# Fitting a Minibinder to an Hpt Domain-Containing Protein

The target was an Hpt domain-containing protein from Sphingobacteriaceae: MINPAKSKEDLDLSYLKEMSGDSAEFMIEMLDTLVEQIPVYLEDLQKAVDAKDWKAASEFAHKVKPTFYYVGREDIRDYVQLIERNAKEGIDVHNIPKVLAEIKEELKIILQQVGKSKAELQKQL

The starting design was a 63-residue minibinder: MKLNEKEQEALQSAFRVLFKIKQESGLSVSDEEIAEALFEALLEIVGDEEIAEKLLEKVEKFI

Folding the sequences together gives this model.
């Protein structure tokens, strides 16, 4: 279940910070890459879901799933994993479009939060 | 800061390789194939297999 409190908090970037070795420049680069690429992966997932190609949907969900760890949204990562599993097993596939729509709405909020976090990181340069 | 400059460079390279593979491969590449490519990218920069393996552990969750 998506955690609505996370929509009002700053992103938890502790995992990304660990990978970066405390480099604000590297964190900014990683955030830029994620902002550019997550929407592309979700578009691919949406196309598979629209086509009811559940094998492809499961595989695209697998690809995008770990990107939400980078921004501290394990709750969304778990929701993507639900899509992956249900598409793979052919279970409750009628509900997948709704779950994906919820994830895409939350992505809009995440992208705004990334912009805020990048501004804070830029002050450290 | 625990990562030296070479280790940071290696992680940056691994991150770029990871997203390039995901962008370019479509659905044809396994998690193990990605891990092998990341290991090679890390090793190329740090030149030490034990260090490359330790760094790979940091990025494996993201595969």
């Amino acid at each position: 279940m998506i955690n609505p409190a996370k929509s009002k908090e700053d992103l938890d970037l502790s995992y990304l910070k660990e990978m970066s070795g405390d480099s604000a420049e590297f964190m900014i680069e990683m955030l830029d890459t994620l902002v550019e690429q997550i929407p592309v992966y979700l578009e691919d997932l949406q196309k598979a879901v629209d086509a009811k190609d559940w094998k492809a949907a499961s595989e695209f969900a697998h690809k995008v799933k770990p990107t939400f760890y980078y921004v501290g949204r394990e709750d969304i990562r778990d929701y993507v994993q639900l899509i992956e599993r249900n598409a793979k097993e052919g279970i409750d596939v009628h509900n997948i479009p709704k779950v994906l729509a919820e994830i895409k709405e939350e992505l809009k909020i995440i992208l705004q939060q990334v912009g805020k976090s990048k501004a804070e990181l830029q002050k450290q340069l | 800061m625990k990562l030296n400059e070479k280790e940071q460079e290696a992680l940056q390279s691994a991150f770029r390789v990871l997203f390039k593979i995901k962008q370019e491969s479509g659905l044809s590449v396994s998690d193990e194939e990605i891990a092998e490519a990341l290991f090679e990218a890390l090793l190329e920069i740090v030149g030490d297999e034990e260090i490359a393996e330790k760094l790979l552990e940091k990025v494996e969750k993201f595969i």

The site was largely helical. Binder helix 1 laid Leu11, Gln12, Phe15 and Phe19 along a mostly hydrophobic surface formed by target Met19, Phe26, Met30, Thr33, Leu34 and Tyr70. The following loop and helix 2 met the target between Glu59 and Lys63, while helix 3 reached target Tyr15, Met19, Tyr69 and Tyr70.

All structures and binding effects described here were computed, not measured. Each candidate was made from, and compared with, the current lead, meaning the best design so far.

## Helix 1 and the hydrophobic surface

In the first candidate, F15Y/K22E/Q23Y was predicted to reduce binding. In the starting design, binder Phe15 rested against target Met30 and Tyr70, Lys22 formed backbone-mediated hydrogen bonds with target Lys63, and Gln23 grazed target Gln37 and Tyr41. The candidate could not be placed reliably on the target. A hydroxyl in nonpolar surroundings or the charge reversal may have been costly, but the three effects could not be separated.

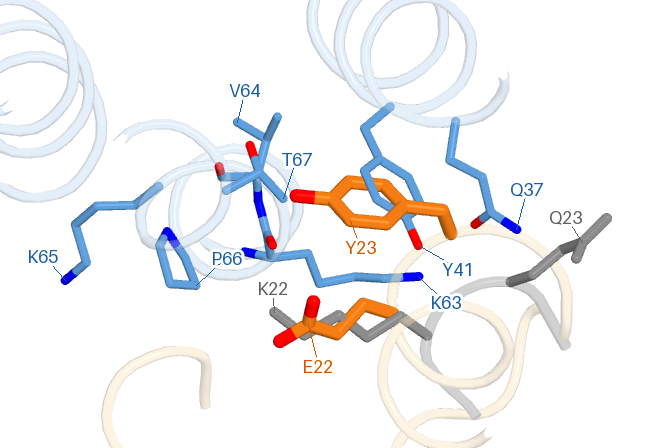
Q23Y and K22E, overlaid on the earlier pose near target Gln37, Tyr41 and Lys63, with old side chains gray, new ones orange and target residues blue. These views use one predicted model apiece and draw its polar contacts as dashes; the text counts only contacts that most of the models share.

Carrying F19Y/K22D, the binder was expected to bind worse than the current lead. Binder Phe19 had nestled against target Thr33, Leu34 and Tyr70, where a tyrosine hydroxyl might lose its water without finding a partner. Aspartate also made position 22 short and acidic. With no dependable model of the complex, either explanation remained possible.

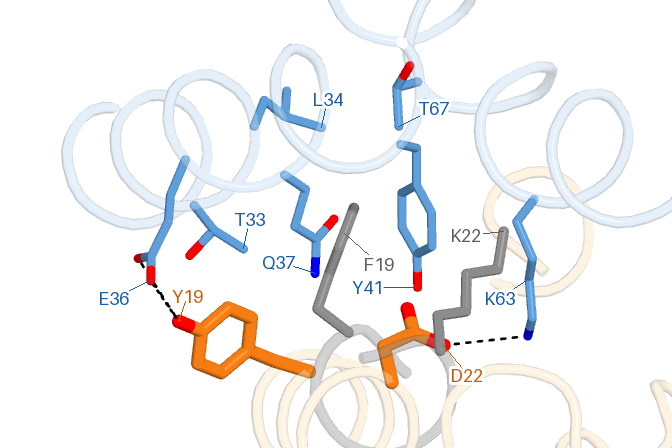
F19Y and K22D beside target Thr33, Leu34, Gln37 and Lys63.

The L11A/Q12E/F19L substitutions compromised predicted affinity for the target. Binder Leu11 had covered target Met19, and Gln12 had leaned on target Phe26. Shrinking positions 11 and 19 while adding a charge beside an aromatic ring plausibly weakened packing along the helix, although the new arrangement was uncertain.

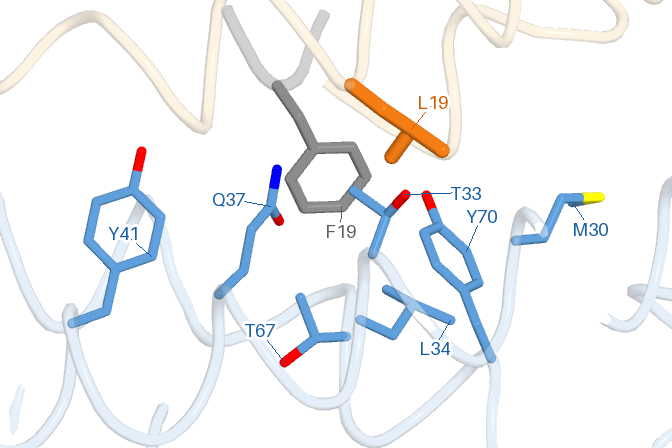
F19L among target Met30, Thr33, Leu34 and Tyr70.

## The flanking helices and the rim

The helix 3 substitution K61F did not appreciably alter computed binding. Binder Lys61 had hydrogen-bonded to target Tyr15 and lain against Tyr69, whereas phenylalanine only brushed target Pro66. The lysine's contacts therefore seemed dispensable, as exposed hydrogen bonds often are when water competes for the same groups. The substitution was not kept.

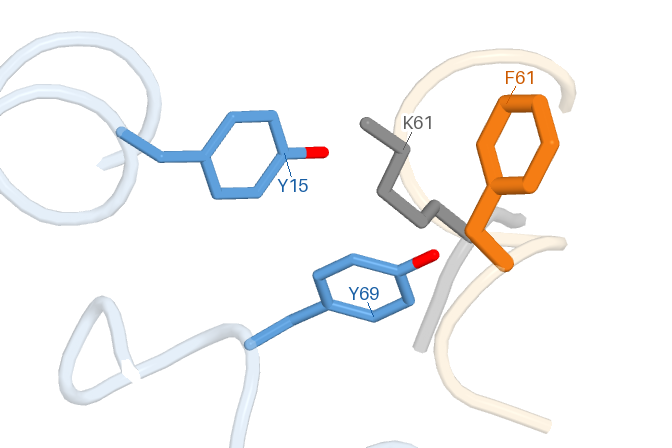
K61F next to target Tyr15 and Tyr69.

With Q8N/F39Y, the binder was predicted to bind much like the current lead, which stayed in place. On helix 1, Asn8 settled against target Gly21, a loop residue that glutamine had scarcely reached. Position 39, on helix 2, made no lasting target contact before or after. Closer contact at the rim thus brought no evident benefit in this pairing.

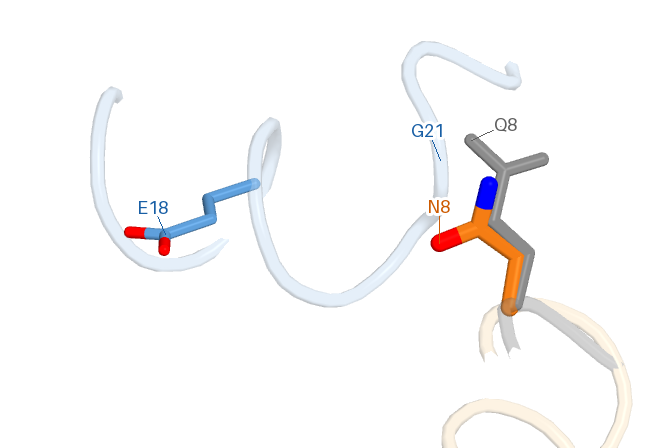
Q8N near target Glu18 and Gly21, with the old binder overlaid on the new pose.

The M1R/D31R/I63L substitutions lowered modelled affinity. At the binder's ends, Met1 had made no steady contact and Ile63 had only skimmed target Pro66, but Asp31 on helix 2 had both packed against and hydrogen-bonded to target His62. Replacing that short acid with a long cation was the likeliest cause, though no reliable pose emerged to support the inference.

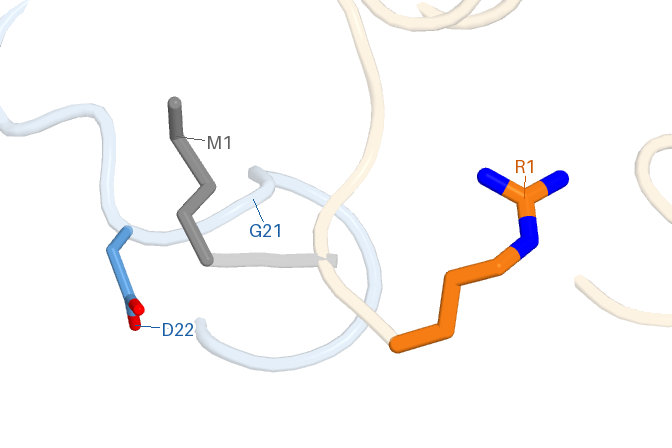
M1R near target Gly21 and Asp22, with the candidate overlaid on the earlier pose.

In this binder, K22W left predicted binding about the same. The tryptophan on helix 1 gave up the hydrogen bonds to target Lys63, packed against Leu34, Tyr41, Thr67 and Tyr70, and made a backbone hydrogen bond to Tyr41. Meanwhile, binder Phe19 lost contact with target Leu34 and Tyr70, and a backbone bond to target Lys63 passed from binder Gly26 to Val29. The large ring apparently took over surface that a neighbor had already covered, and it was not carried forward.

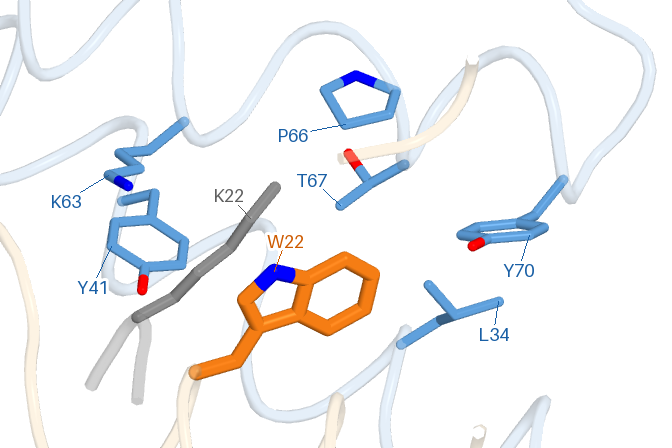
K22W among target Leu34, Tyr41, Lys63, Thr67 and Tyr70.

Carrying Q8H/Q12M/K61P, the binder was computed to bind about as well as the current lead. Binder His8 packed against target Gly21 and hydrogen-bonded to the backbone of target Met19, while Met12 kept the contact with target Phe26. Pro61 lost the bond to target Tyr15 and only grazed Pro66 and Tyr69. The backbones of binder Lys22 and Gly26 released target Lys63, and that of Val29 engaged it. Gains and losses may have cancelled, and the starting design remained the lead.

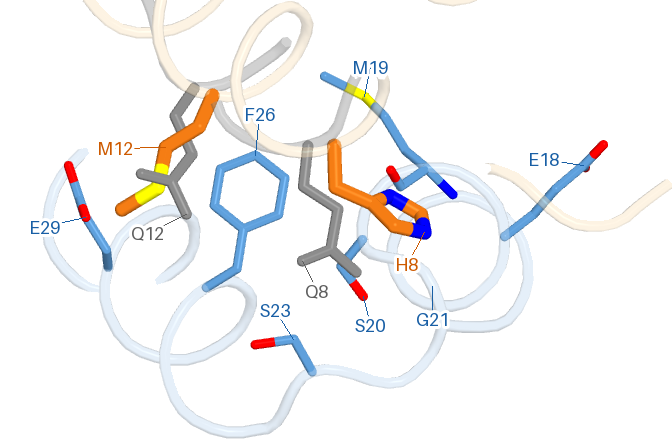
Q12M and Q8H beside target Met19, Ser20, Gly21 and Phe26.

## The central patch and the contacts around target His62

The helix 1 pair F15Q/F19R severely compromised predicted affinity, and no trustworthy pose was found. Between them, the two phenylalanines had covered target Met30, Thr33, Leu34 and Tyr70. Burying an amide and a charged guanidinium there would mean stripping away their water with little compensation, which probably accounted for the size of the loss.

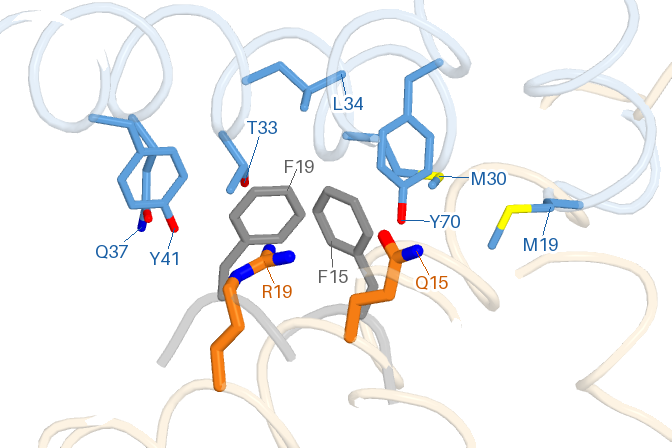
F19R and F15Q overlaid on the earlier pose, near target Met30, Thr33, Leu34 and Tyr70.

On its own, L11Y made little difference to modelled binding and was not kept. Tyrosine lay against target Met19 just as leucine had. This helix 1 position seemed to have room for a larger side chain without rewarding it.

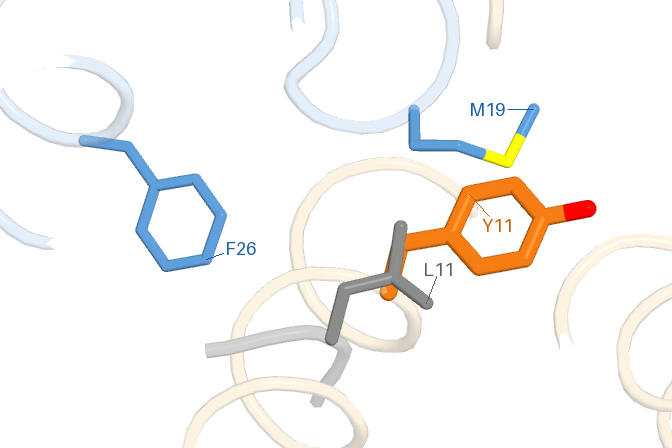
L11Y beside target Met19 and Phe26.

With L11Y/L27G, the binder was expected to bind more weakly than the current lead. Binder Leu27, in the loop after helix 1, had rested on target Glu59 and Phe60, and the candidate had no dependable pose. Because L11Y alone was tolerated, the loss pointed to L27G. Glycine removes the packing side chain and can also make a loop more flexible.

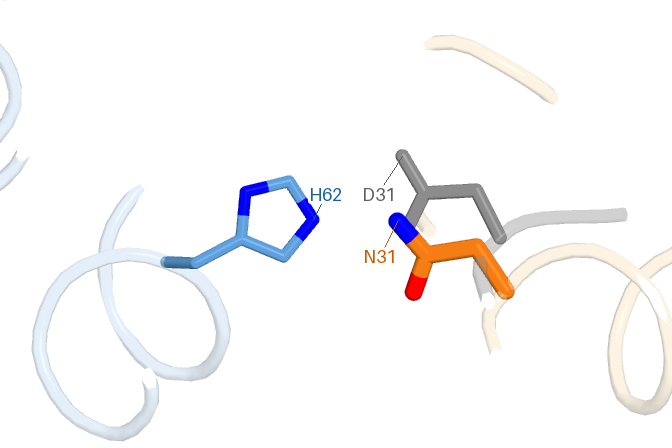
L27G overlaid on the earlier pose, near target Glu59, Phe60 and Lys63.

The D31N substitution weakened computed affinity for the target. Asparagine is nearly the size of aspartate but is neutral, with a hydrogen-bond donor in place of one acceptor oxygen. Its contacts could not be established, but the result suggested that the pairing of helix 2 with target His62 relied on the carboxylate. That reading also fitted the earlier candidate containing D31R.

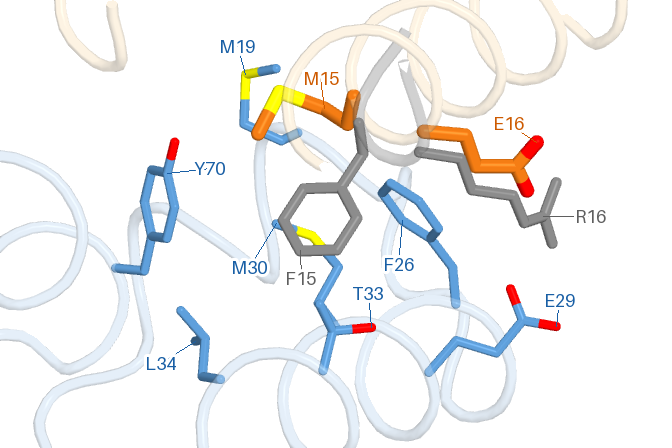
D31N next to target His62.

In this binder, F15M/R16E reduced predicted binding and left the pose uncertain. Binder Arg16 had formed a salt bridge from helix 1 to target Glu29, so glutamate would be expected to turn attraction into repulsion. Methionine also replaced the ring lying against target Met30 and Tyr70, and its share of the loss was unknown.

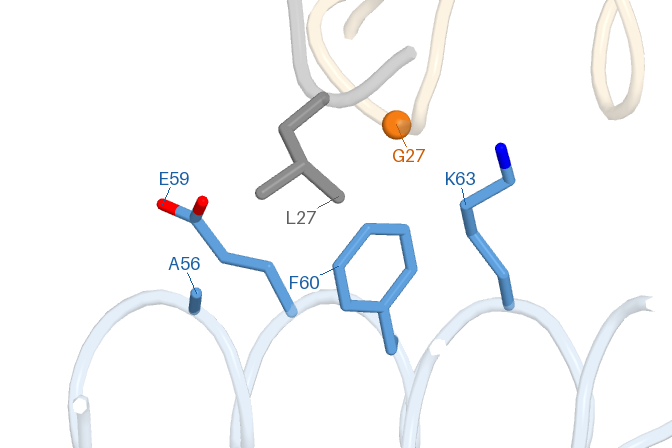
F15M and R16E near target Phe26, Glu29, Met30 and Tyr70.

## Along helix 1 and into the scaffold

Carrying Q8H/Q23K, the binder was predicted to bind better than the current lead. Both glutamines had made only glancing contacts from opposite parts of helix 1. Now His8 packed against target Gly21, and Lys23 formed a salt bridge with target Glu36. The new charge pair was an attractive explanation, but neither substitution was tested alone. Both were carried forward in the new lead.

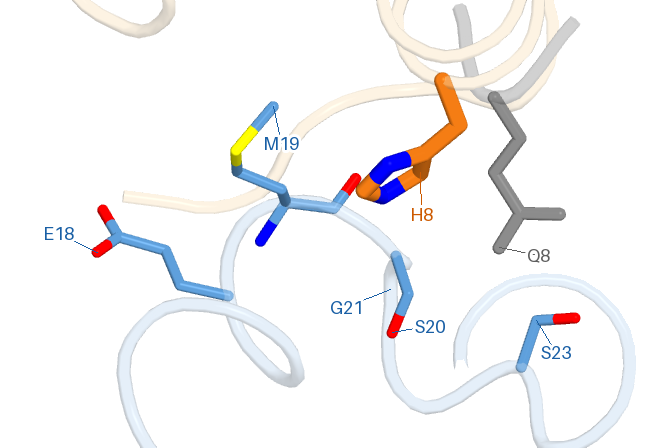
Q8H beside target Glu18, Met19, Ser20 and Gly21.

The F15V/V29Y substitutions spared modelled affinity without improving it, and were not kept. In the current lead, binder Phe15 lay against target Phe26, Met30 and Thr33; valine instead met target Met19, Phe26 and Met30. Binder Phe19 gained contact with target Met30 but lost a backbone hydrogen bond to Gln37. In the loop, Val29 had brushed target Lys63, whereas tyrosine found no steady partner. Position 15 apparently did not require an aromatic ring.

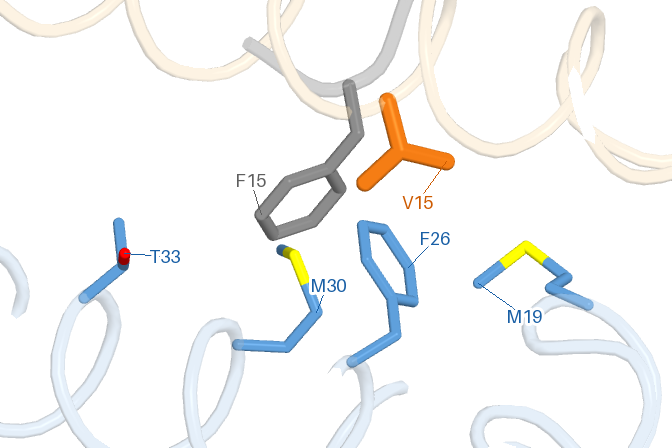
F15V among target Met19, Phe26, Met30 and Thr33.

The helix 3 substitution I51T left computed binding essentially unaltered. Neither isoleucine nor threonine made a persistent contact with the target, which was consistent with that result, and the current lead stood.

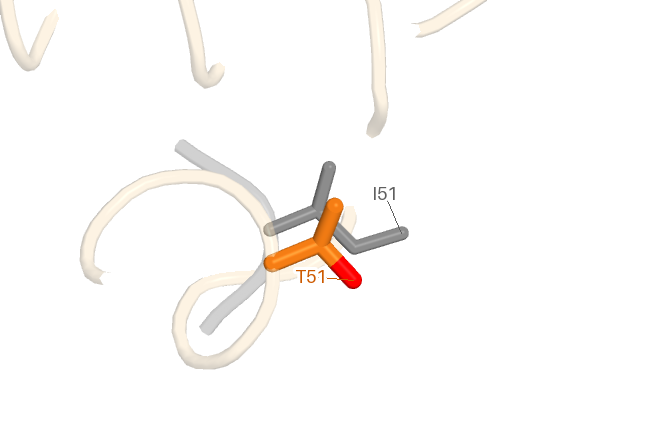
I51T, with no target residue close enough to be drawn.

With F15L, the binder was predicted to bind far better than the current lead. Leucine kept the contact with target Phe26 and exchanged Met30 and Thr33 for Met19 and Tyr70. Elsewhere, binder Phe19 picked up target Met30, His8 hydrogen-bonded to the backbone of target Glu18, and Lys58 reached target Met19. As the only substitution, F15L earned the credit and was carried forward. Leucine may have let the helix seat more snugly than the bulky ring did, while reaching farther than valine.

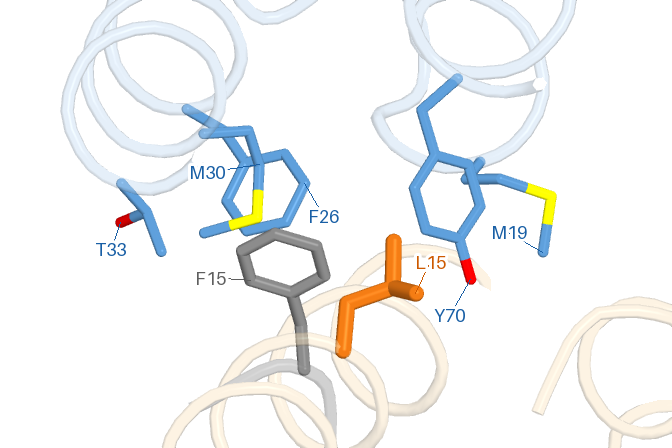
F15L among target Met19, Phe26, Met30, Thr33 and Tyr70.

The Q12M/L18I/F19M substitutions, all on helix 1, boosted predicted affinity and were kept. Binder Met12 traded glutamine's hydrogen bond to the backbone of target Ser20 for packing against that residue, and stayed on Phe26. Ile18, like leucine, only grazed target Tyr70. Binder Met19 retained packing with target Thr33, Leu34, Gln37 and Tyr70, but lost Met30 and the backbone bond to Gln37. Binder Lys23 and Lys61 gained contact with target Gln37 and Tyr69, respectively, while Lys58 let go of target Tyr15 and Met19. Flexible methionines may have conformed better to the surface, but the contacts did not clearly explain the gain, and no substitution could be singled out.

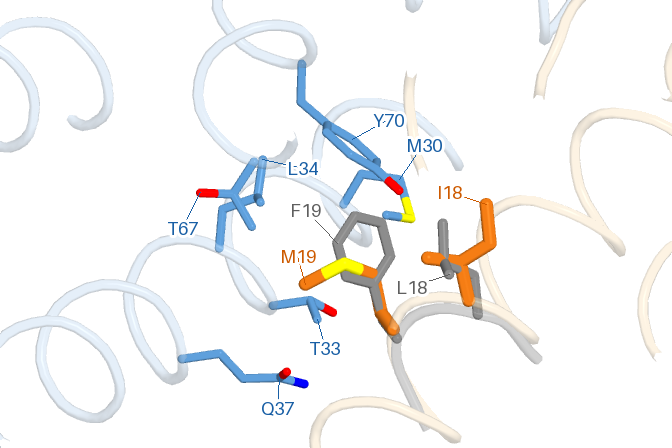
F19M and L18I near target Thr33, Leu34, Gln37 and Tyr70.

## The interface as a whole

The best design carried Q8H/Q12M/F15L/L18I/F19M/Q23K. Its interface was modelled with confidence, and it was predicted to bind far better than the starting design.

Its sequence was: MKLNEKEHEALMSALRVIMKIKKESGLSVSDEEIAEALFEALLEIVGDEEIAEKLLEKVEKFI

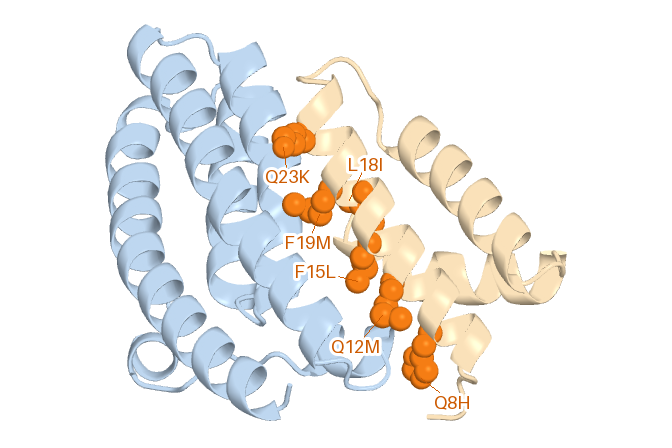
The whole final complex, with the target pale blue, the binder pale orange and the side chains that differ from the start as orange spheres.

The predictions favored a helix with a nonpolar face of moderate bulk. Binder Leu11, Met12, Leu15 and Met19 together covered target Met19, Phe26, Thr33, Leu34 and Tyr70, and leucine at position 15 was the clearest single gain. Polar side chains bordered this face: binder His8 hydrogen-bonded to the target backbone at Glu18, Met19 and Gly21, while binder Arg16, Lys23 and Lys58 offered positive charges to target Glu29, Glu36 and Glu18, respectively.

Beyond helix 1, the predictions favored keeping leucine at binder position 27 against target Glu59 and Phe60, and aspartate at position 31 against target His62. Binder Phe62 lay among target Tyr15, Tyr69 and Tyr70, although its importance was never tested. Tyrosine at binder position 11, tryptophan at 22, threonine at 51 and phenylalanine at 61 were tolerated without benefit.

The predictions disfavored losing the acid at binder position 31 or the side chain at 27. They also disfavored candidates with polar or charged groups at 15 and 19, or acids at 12, 16 and 22, though those warnings came only from combined substitutions.